# Nanobody design against a Nocardioides glyoxalase-family protein

The target is a catechol 2,3-dioxygenase-like lactoylglutathione lyase family enzyme from Nocardioides, or possibly one domain of it. The site combines a helix near its C-terminus, the loop that follows, and neighbouring strands.

Target sequence: MTHTAPGPIAQVCWVVPDISASESFLATTLGVGAWTSMGEVRFGPDEATHRGAPADFTVLVSLAWAGDLQVELIQPLAGESLYAEFLAEHPAGGLHHVAIETEDVDASVAAAGLPVLSEGSMAGGLMRFAYLDGAAHGVPFVELLWLSEEMREIFATMRRG

Starting nanobody: DVQLVESGGGLVQPGGSLRLSCAYSGSVSNPPIMDWYRQAPGKERELVAGILHVEFLPADSTNYADSVKGRFTISRDSAKNTVYLQMNSLKPEDTAVYYCNAANYKRSKKYNYWGQGTQVTVSS

A model of the two together, with the target as the first chain:
């Protein structure tokens, strides 16, 4: 049995060439501040796939919140990834994906019927994700995201809400 | 129960530096969340800097209030059970009582422990 109805949009993410510059712009110009730096994050073959192959890439990640919406900035550093591909096509950066929470990633993937470009788990299984290709329909990548209760508490802690 | 003791406050001229320390002890060692807050007279307490340890991440995650970013650095020495706030390029607007806070994110309820605070005064 699977639940196929997705939750609300929970995150928007820009992929950018200079994460510090983007943080500063969002904080000073649009009031999206108090960024939490996650530092360098590596996705290895045990955590994720990239276009069906084992992943091996590293990115910088920062998180902030605009109200209830999580704002994510990603700067690719090394290795092949959807993020690196995006920046190659958009050197100045841009809106990369929206994330929608789901109780069951596999069920939501099946219901969507879209190609899965990257998927995995992280944080020791505390979260799972899958990236769907929305390009044929004029939308950014859609990330399906499952969060354990502990992962929700960690994000709430970063938010200091 | 967790006990928090701040030290290192004092009077400093604009442009100067101070290093605050927060020693923690008690029933919870190495709290996953350690924050510095400050409260100026007539204002609400505000978050200044935070440090978060999550076992599956290679390094602690940090965040800063926009007003202090680039000037203040939070760090932790777990061997000494101490969290530091290095404050550089101090401004009169940084004048406040600074409080150390320790918290836990487990079981959907946080435990919040506060120190007594240490006064920082930036004045010529």
């Amino acid at each position: 049995m699977t639940h196929t109805a997705p939750g609300p949009i929970a995150q928007v993410c820009w992929v950018v060439p200079d994460i510090s510059a983007s943080e500063s712009f969002l904080a000073t110009t649009l009031g999206v501040g108090a960024w939490t730096s996650m530092g360098e994050v590596r996705f290895g073959p045990d955590e994720a796939t990239h276009r069906g192959a084992p992943a091996d890439f590293t990115v910088l990640v920062s998180l902030a919140w605009a109200g209830d919406l999580q704002v994510e900035l990603i700067q690719p550093l090394a290795g092949e990834s959807l993020y690196a591909e995006f920046l190659a096509e958009h050197p100045a950066g841009g809106l990369h994906h929206v994330a929608i929470e789901t109780e069951d990633v596999d069920a939501s993937v099946a219901a969507a019927g879209l190609p899965v470009l990257s998927e995995g788990s992280m944080a020791g299984g505390l979260m799972r994700f899958a990236y769907l290709d929305g390009a044929a329909h004029g939308v950014p990548f859609v990330e399906l995201l499952w969060l354990s209760e502990e992962m929700r508490e960690i994000f709430a802690t970063m938010r200091r809400g | 129960d967790v006990q928090l003791v701040e030290s290192g406050g004092g009077l400093v001229q604009p442009g100067g530096s101070l290093r605050l320390s927060c020693a923690y002890s008690g029933s919870v060692s190495n709290p996953p969340i350690m924050d510095w807050y400050r409260q100026a007279p007539g204002k609400e307490r505000e978050l200044v800097a935070g440090i978060l340890h999550v076992e599956f991440l290679p390094a602690d995650s940090t965040n800063y209030a926009d007003s202090v970013k680039g000037r203040f650095t939070i760090s932790r020495d777990s061997a000494k059970n101490t969290v530091y706030l290095q404050m550089n390029s101090l401004k009169p607007e940084d004048t406040a009582v600074y409080y150390c806070n320790a918290a836990n994110y487990k079981r959907s309820k946080k435990y919040n422990y506060w120190g007594q605070g240490t006064q920082v005064t930036v004045s010529s």

Numbering is sequential along each chain, without an antibody scheme. All structures and binding outcomes here come from computation, and none has been measured. Each step mutates the best design so far and is compared with it.

## CDR1 and the end of the target helix

The first step, Ile33Phe, replaces a CDR1 side chain that rests on target Thr157. It is predicted to diminish binding. No reliable binding arrangement emerges, perhaps because a rigid ring fits poorly here.

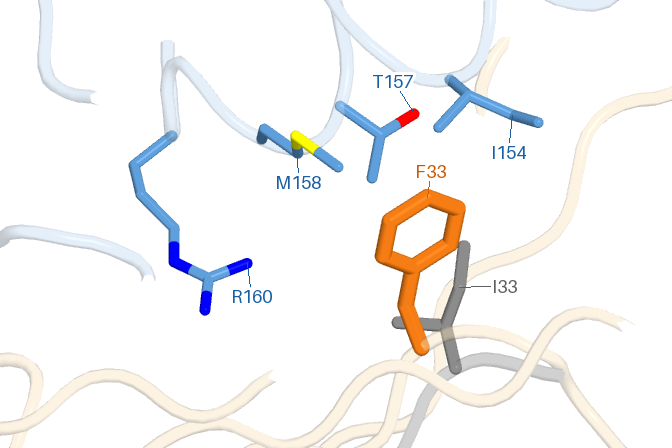
Ile33Phe beside target Ile154, Thr157, Met158 and Arg160, with the old side chain gray, the new one orange and the target's residues blue. The close-ups each come from a single predicted structure, whose polar contacts are dashed; the text follows the consensus of the predictions, so the two can differ.

Ile33Met changes the same Thr157 contact. Predicted binding is greatly improved, and the mutation is carried forward. Methionine touches both Thr157 and Arg160 of the target, probably because its flexible, unbranched chain reaches further. Binder Ser61 and Asn63 also gain hydrogen bonds, to the target's Ser37 backbone and Arg160 respectively, although a few other contacts lapse.

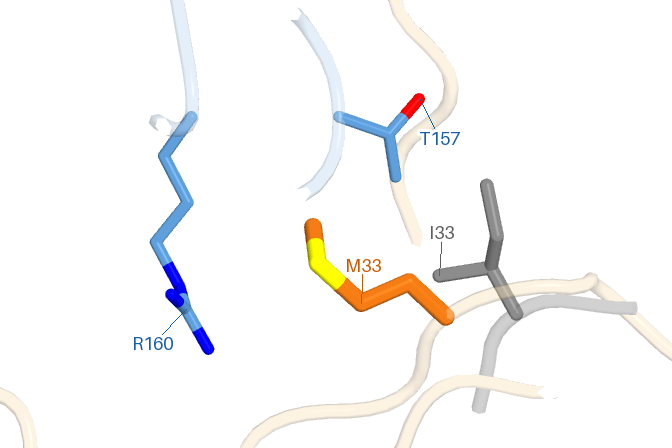
Ile33Met with target Thr157 and Arg160.

## CDR3, CDR1 and the target's C-terminal residues

Tyr105Ala removes a CDR3 ring that lies across target Ala156, Thr157, Arg160 and Gly161. The modelled interaction gets weaker. Alanine makes no lasting contact, and a methyl group is presumably too small to cover this patch.

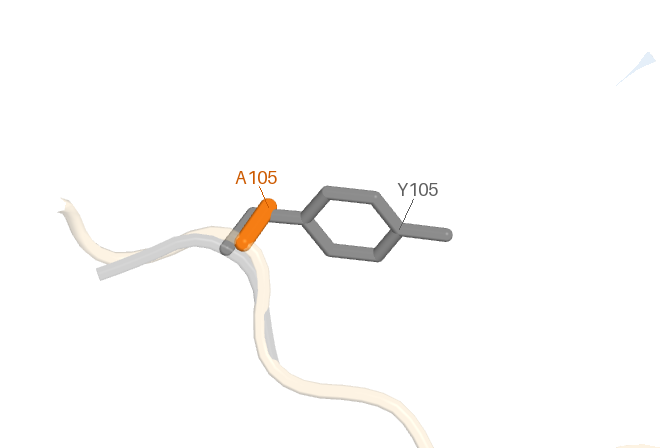
Tyr105Ala, with the old binder superposed on the new pose and no target residue close enough to show.

In CDR1, Asp35Trp replaces the salt-bridge partner of target Arg160. The mutation is predicted to be tolerated but brings no clear gain, so Asp35 stays. Tryptophan has no stable target contact and the nanobody binds in a different pose, which leaves the salt bridge's own contribution uncertain.

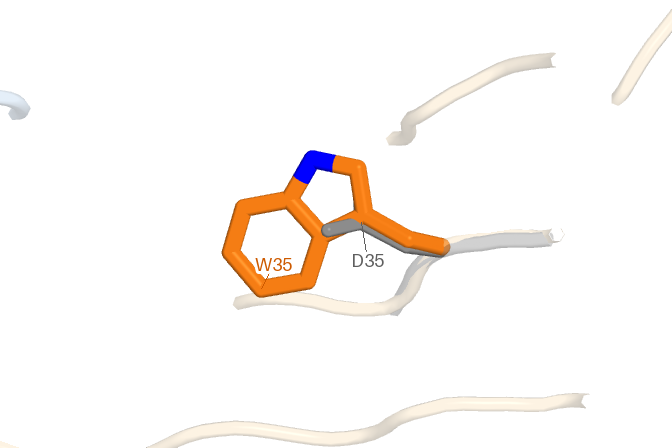
Asp35Trp, with the old binder superposed on the new pose and no target residue within drawing range.

Arg107Asn alters a CDR3 residue that forms a salt bridge with target Glu149 and a backbone hydrogen bond to Glu153. Predicted binding is reduced. The backbone bond survives but the salt bridge does not, suggesting that positive charge suits this acidic stretch.

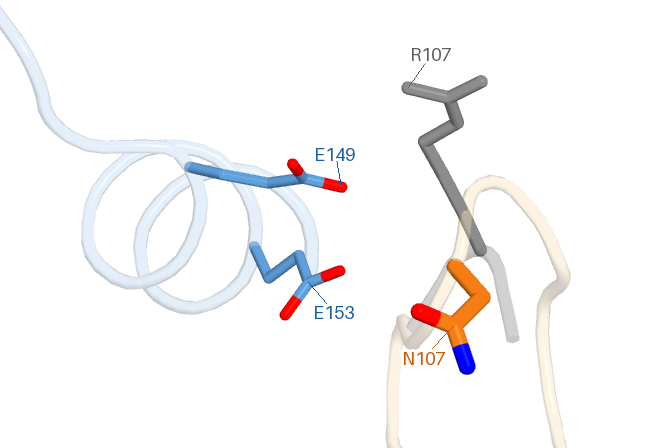
Arg107Asn with target Glu149 and Glu153.

Next, Lys106Trp replaces a side chain that lies against target Glu153. This is predicted to be highly damaging. Tryptophan touches target Glu153, Ile154 and Thr157, but binder Ser61 and Asn63 lose their hydrogen bonds to Ser37 and Arg160. The bulky ring may gain local contact at the expense of the wider fit.

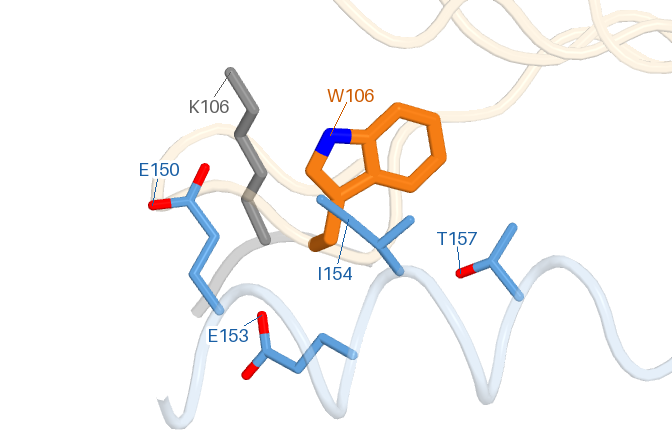
Lys106Trp with target Glu150, Glu153, Ile154 and Thr157, the old binder superposed on the new pose.

Lys110Arg keeps the charge at a CDR3 position with no persistent target contact. The modelled interaction weakens. Arginine finds no partner either, while binder Tyr105 and Lys106 lose their contacts with target Ala156 and Glu153. The effect may be indirect, through the shape of the loop.

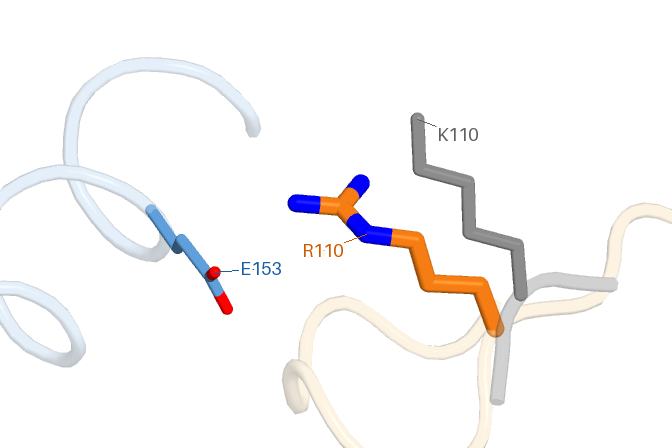
Lys110Arg with target Glu153, the old binder superposed on the new pose.

## CDR2 and the hydrophobic patch

Glu55Ser changes a CDR2 residue that does not consistently touch the target. Predicted binding is essentially unchanged, and Glu55 is retained. Serine also stays free of the target, although binder Phe56 gains contact with target Met38. This side chain appears to matter little.

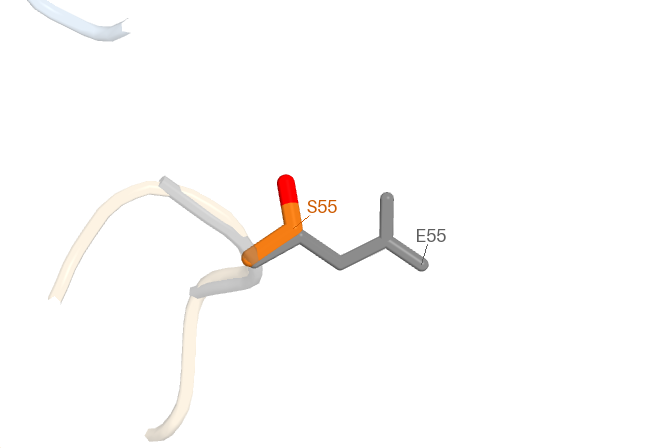
Glu55Ser, with no target residue near enough to show.

Phe56Asn replaces a ring nestled against target Ala123, Leu126, Met151 and Ile154. It is predicted to diminish binding sharply. Asparagine keeps only the Ala123 contact, and the hydrogen bonds of binder Asn63 rearrange. A small polar amide is probably a poor match for this nonpolar surface.

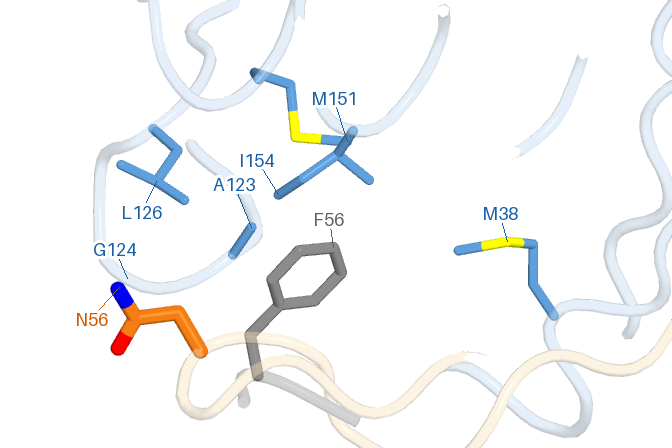
Phe56Asn with target Met38, Ala123, Gly124, Leu126, Met151 and Ile154.

Phe56Leu puts an aliphatic side chain in place of the same ring. Predicted binding is greatly reduced. Leucine reaches only target Leu126, and the pose shifts. Hydrophobicity alone thus seems insufficient, and the patch probably needs the size and flat shape of the ring.

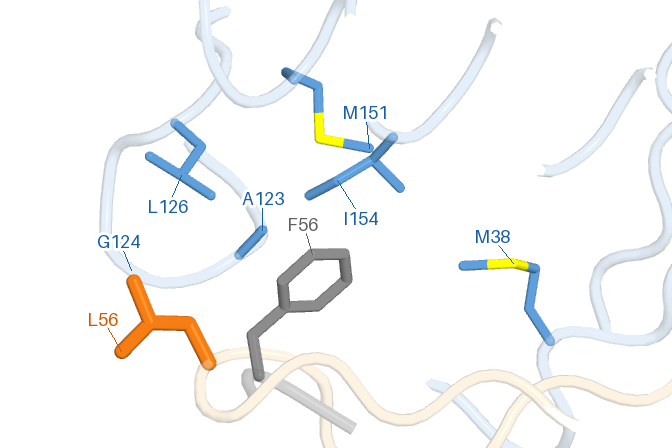
Phe56Leu with target Met38, Ala123, Gly124, Leu126, Met151 and Ile154.

Leu52Gly removes the side chain that sits on target Met158. The modelled interaction gets much weaker. Glycine holds no contact and the nanobody adopts another pose. Lost hydrophobic packing and a more flexible backbone could both contribute.

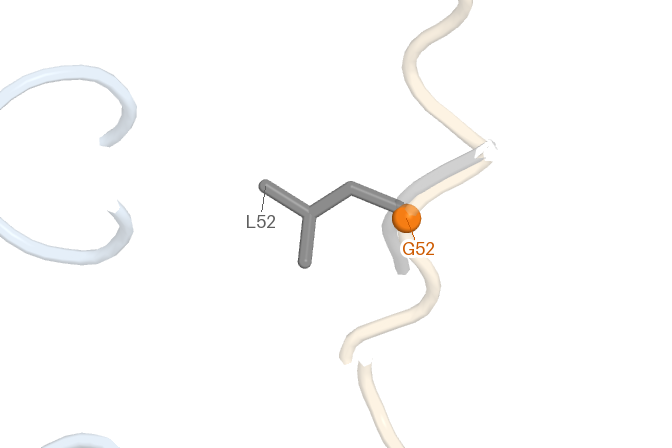
Leu52Gly, with the old binder superposed on the new pose and no target residue close enough to show.

## The three CDRs along the target helix

Met33Thr shortens the CDR1 residue that meets target Thr157 and Arg160. The mutation is predicted to be severely damaging. The model finds no dependable pose. Threonine, like the original isoleucine, branches near the backbone, and it is also shorter and more polar, so it probably cannot fill methionine's place.

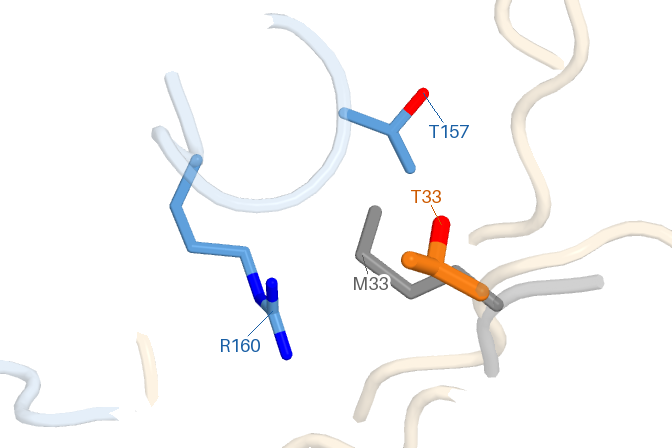
Met33Thr with target Thr157 and Arg160.

In CDR3, Asn104Val changes a residue with no sustained target contact. Predicted binding falls steeply. The complex has no well-defined pose, and the contacts do not explain why. Asparagine may help to hold the loop in shape.

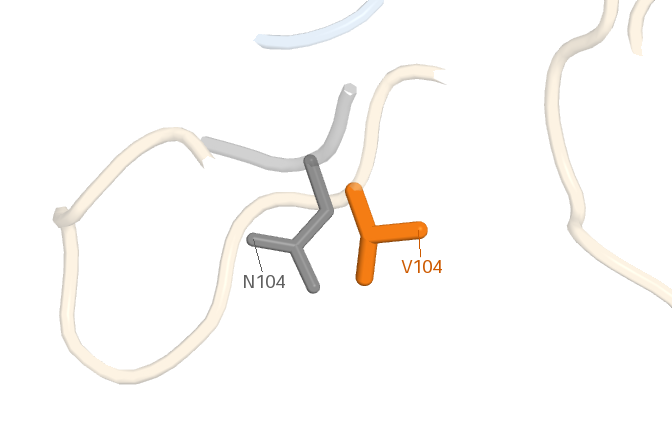
Asn104Val, with no target residue within drawing range.

Leu52Val trims the CDR2 side chain facing target Met158 by one carbon. This is predicted to diminish binding strongly. Valine only grazes Met158. Together with the glycine result, this suggests that the position needs leucine's reach.

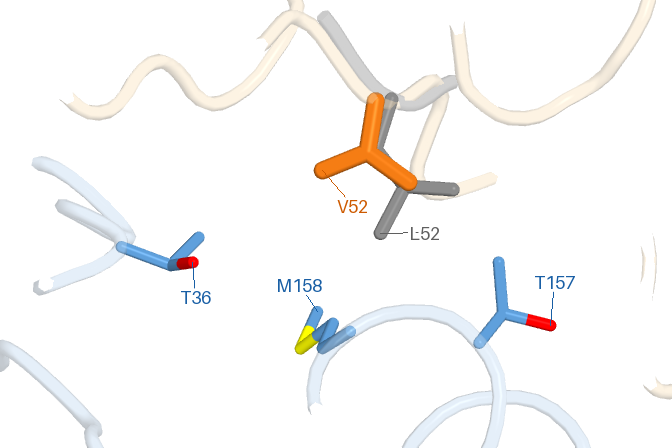
Leu52Val with target Thr36, Thr157 and Met158.

Tyr105Gln replaces the ring covering target Ala156, Thr157, Arg160 and Gly161 with a flexible amide. Predicted binding is reduced. Glutamine keeps the Ala156 and Thr157 contacts and makes a backbone hydrogen bond to Thr157, but misses Arg160 and Gly161. As with alanine, the likely cost is the loss of a broad aromatic surface.

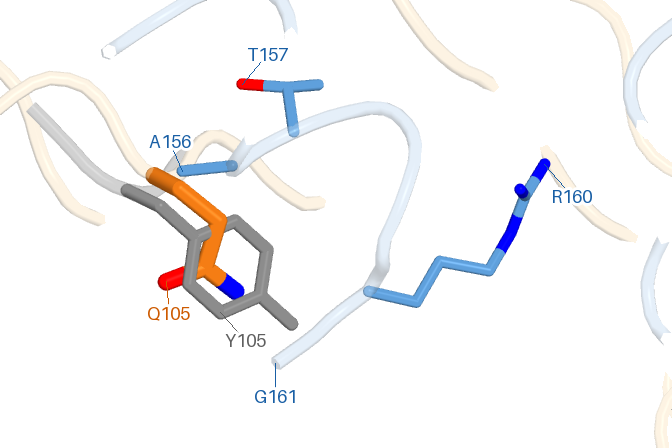
Tyr105Gln with target Ala156, Thr157, Arg160 and Gly161.

Lys110Trp introduces an aromatic ring where lysine has no regular target partner. It is predicted to boost binding and is carried forward. Tryptophan lies over target Ala156, Thr157, Arg160 and Gly161, the patch previously covered by binder Tyr105. That tyrosine gives up its packing against Thr157 and Arg160, but gains contact with Glu153 and a backbone hydrogen bond to Thr157. The two rings probably cover more of the target together, which arginine at position 110 did not achieve.

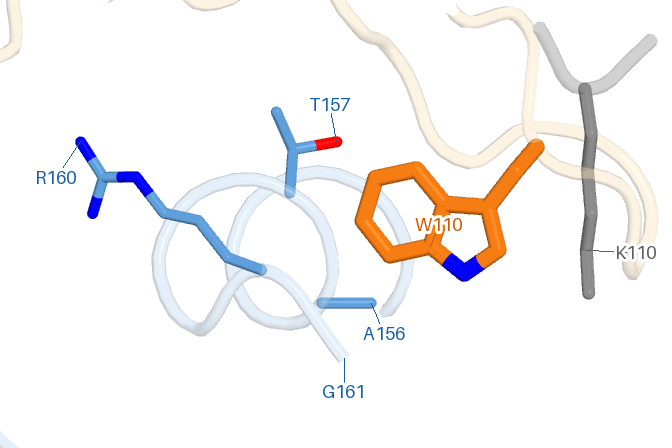
Lys110Trp with target Ala156, Thr157, Arg160 and Gly161.

Val54Leu lengthens a CDR2 side chain that touches target Ile154. The modelled interaction gets stronger, and the mutation is kept. Leucine retains the Ile154 contact, and binder Phe56 now engages that residue as well. The extra carbon may tighten the hydrophobic cluster.

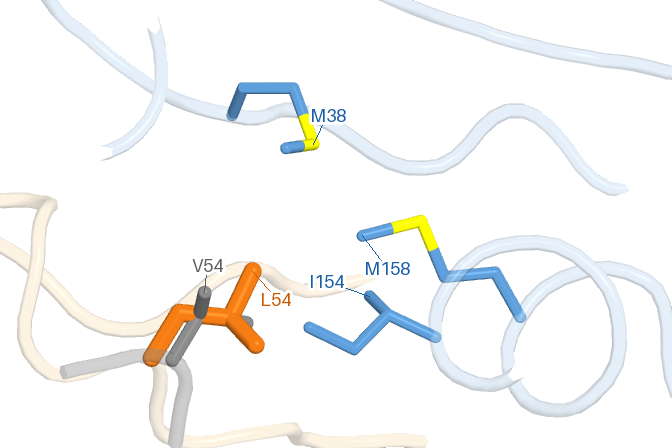
Val54Leu with target Met38, Ile154 and Met158.

## The complete interface

The best design overall carries Ile33Met, Val54Leu and Lys110Trp. Its predicted binding is far better than that of the starting nanobody, and its interface is modelled with confidence.

Final nanobody: DVQLVESGGGLVQPGGSLRLSCAYSGSVSNPPMMDWYRQAPGKERELVAGILHLEFLPADSTNYADSVKGRFTISRDSAKNTVYLQMNSLKPEDTAVYYCNAANYKRSKWYNYWGQGTQVTVSS

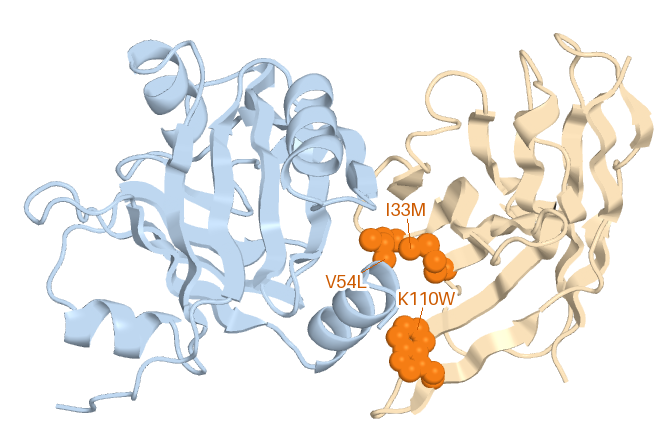
The final complex, with the target pale blue, the binder pale orange and the side chains that differ from the start as orange spheres.

## What the target wants from a binder

The predictions favor close nonpolar packing along the target's C-terminal helix. In CDR2, this means phenylalanine at position 56 against target Ala123, Leu126, Met151 and Ile154, leucine at 54 against Ile154, and leucine at 52 against Met158. Position 33 does best with a long, flexible methionine reaching target Arg160. In CDR3, the aromatic Tyr105 and Trp110 share the target surface from Glu153 to Gly161.

Polar contacts surround this core. Binder Asp35 and Asn63 engage target Arg160, binder Thr62 pairs with the backbone of target Ser37, and binder Lys69 forms a salt bridge with target Glu23. Of these, only Asp35 was mutated, with little predicted effect. Lys106 and Arg107 are preferred to the replacements tried, although the salt bridge from Arg107 to target Glu149 is absent from the final model.

The predictions argue against smaller side chains at binder positions 52, 56 and 105, phenylalanine or threonine at 33, tryptophan at 106 and arginine at 110. They also favor keeping Asn104, which appears to matter even without a stable contact with the target.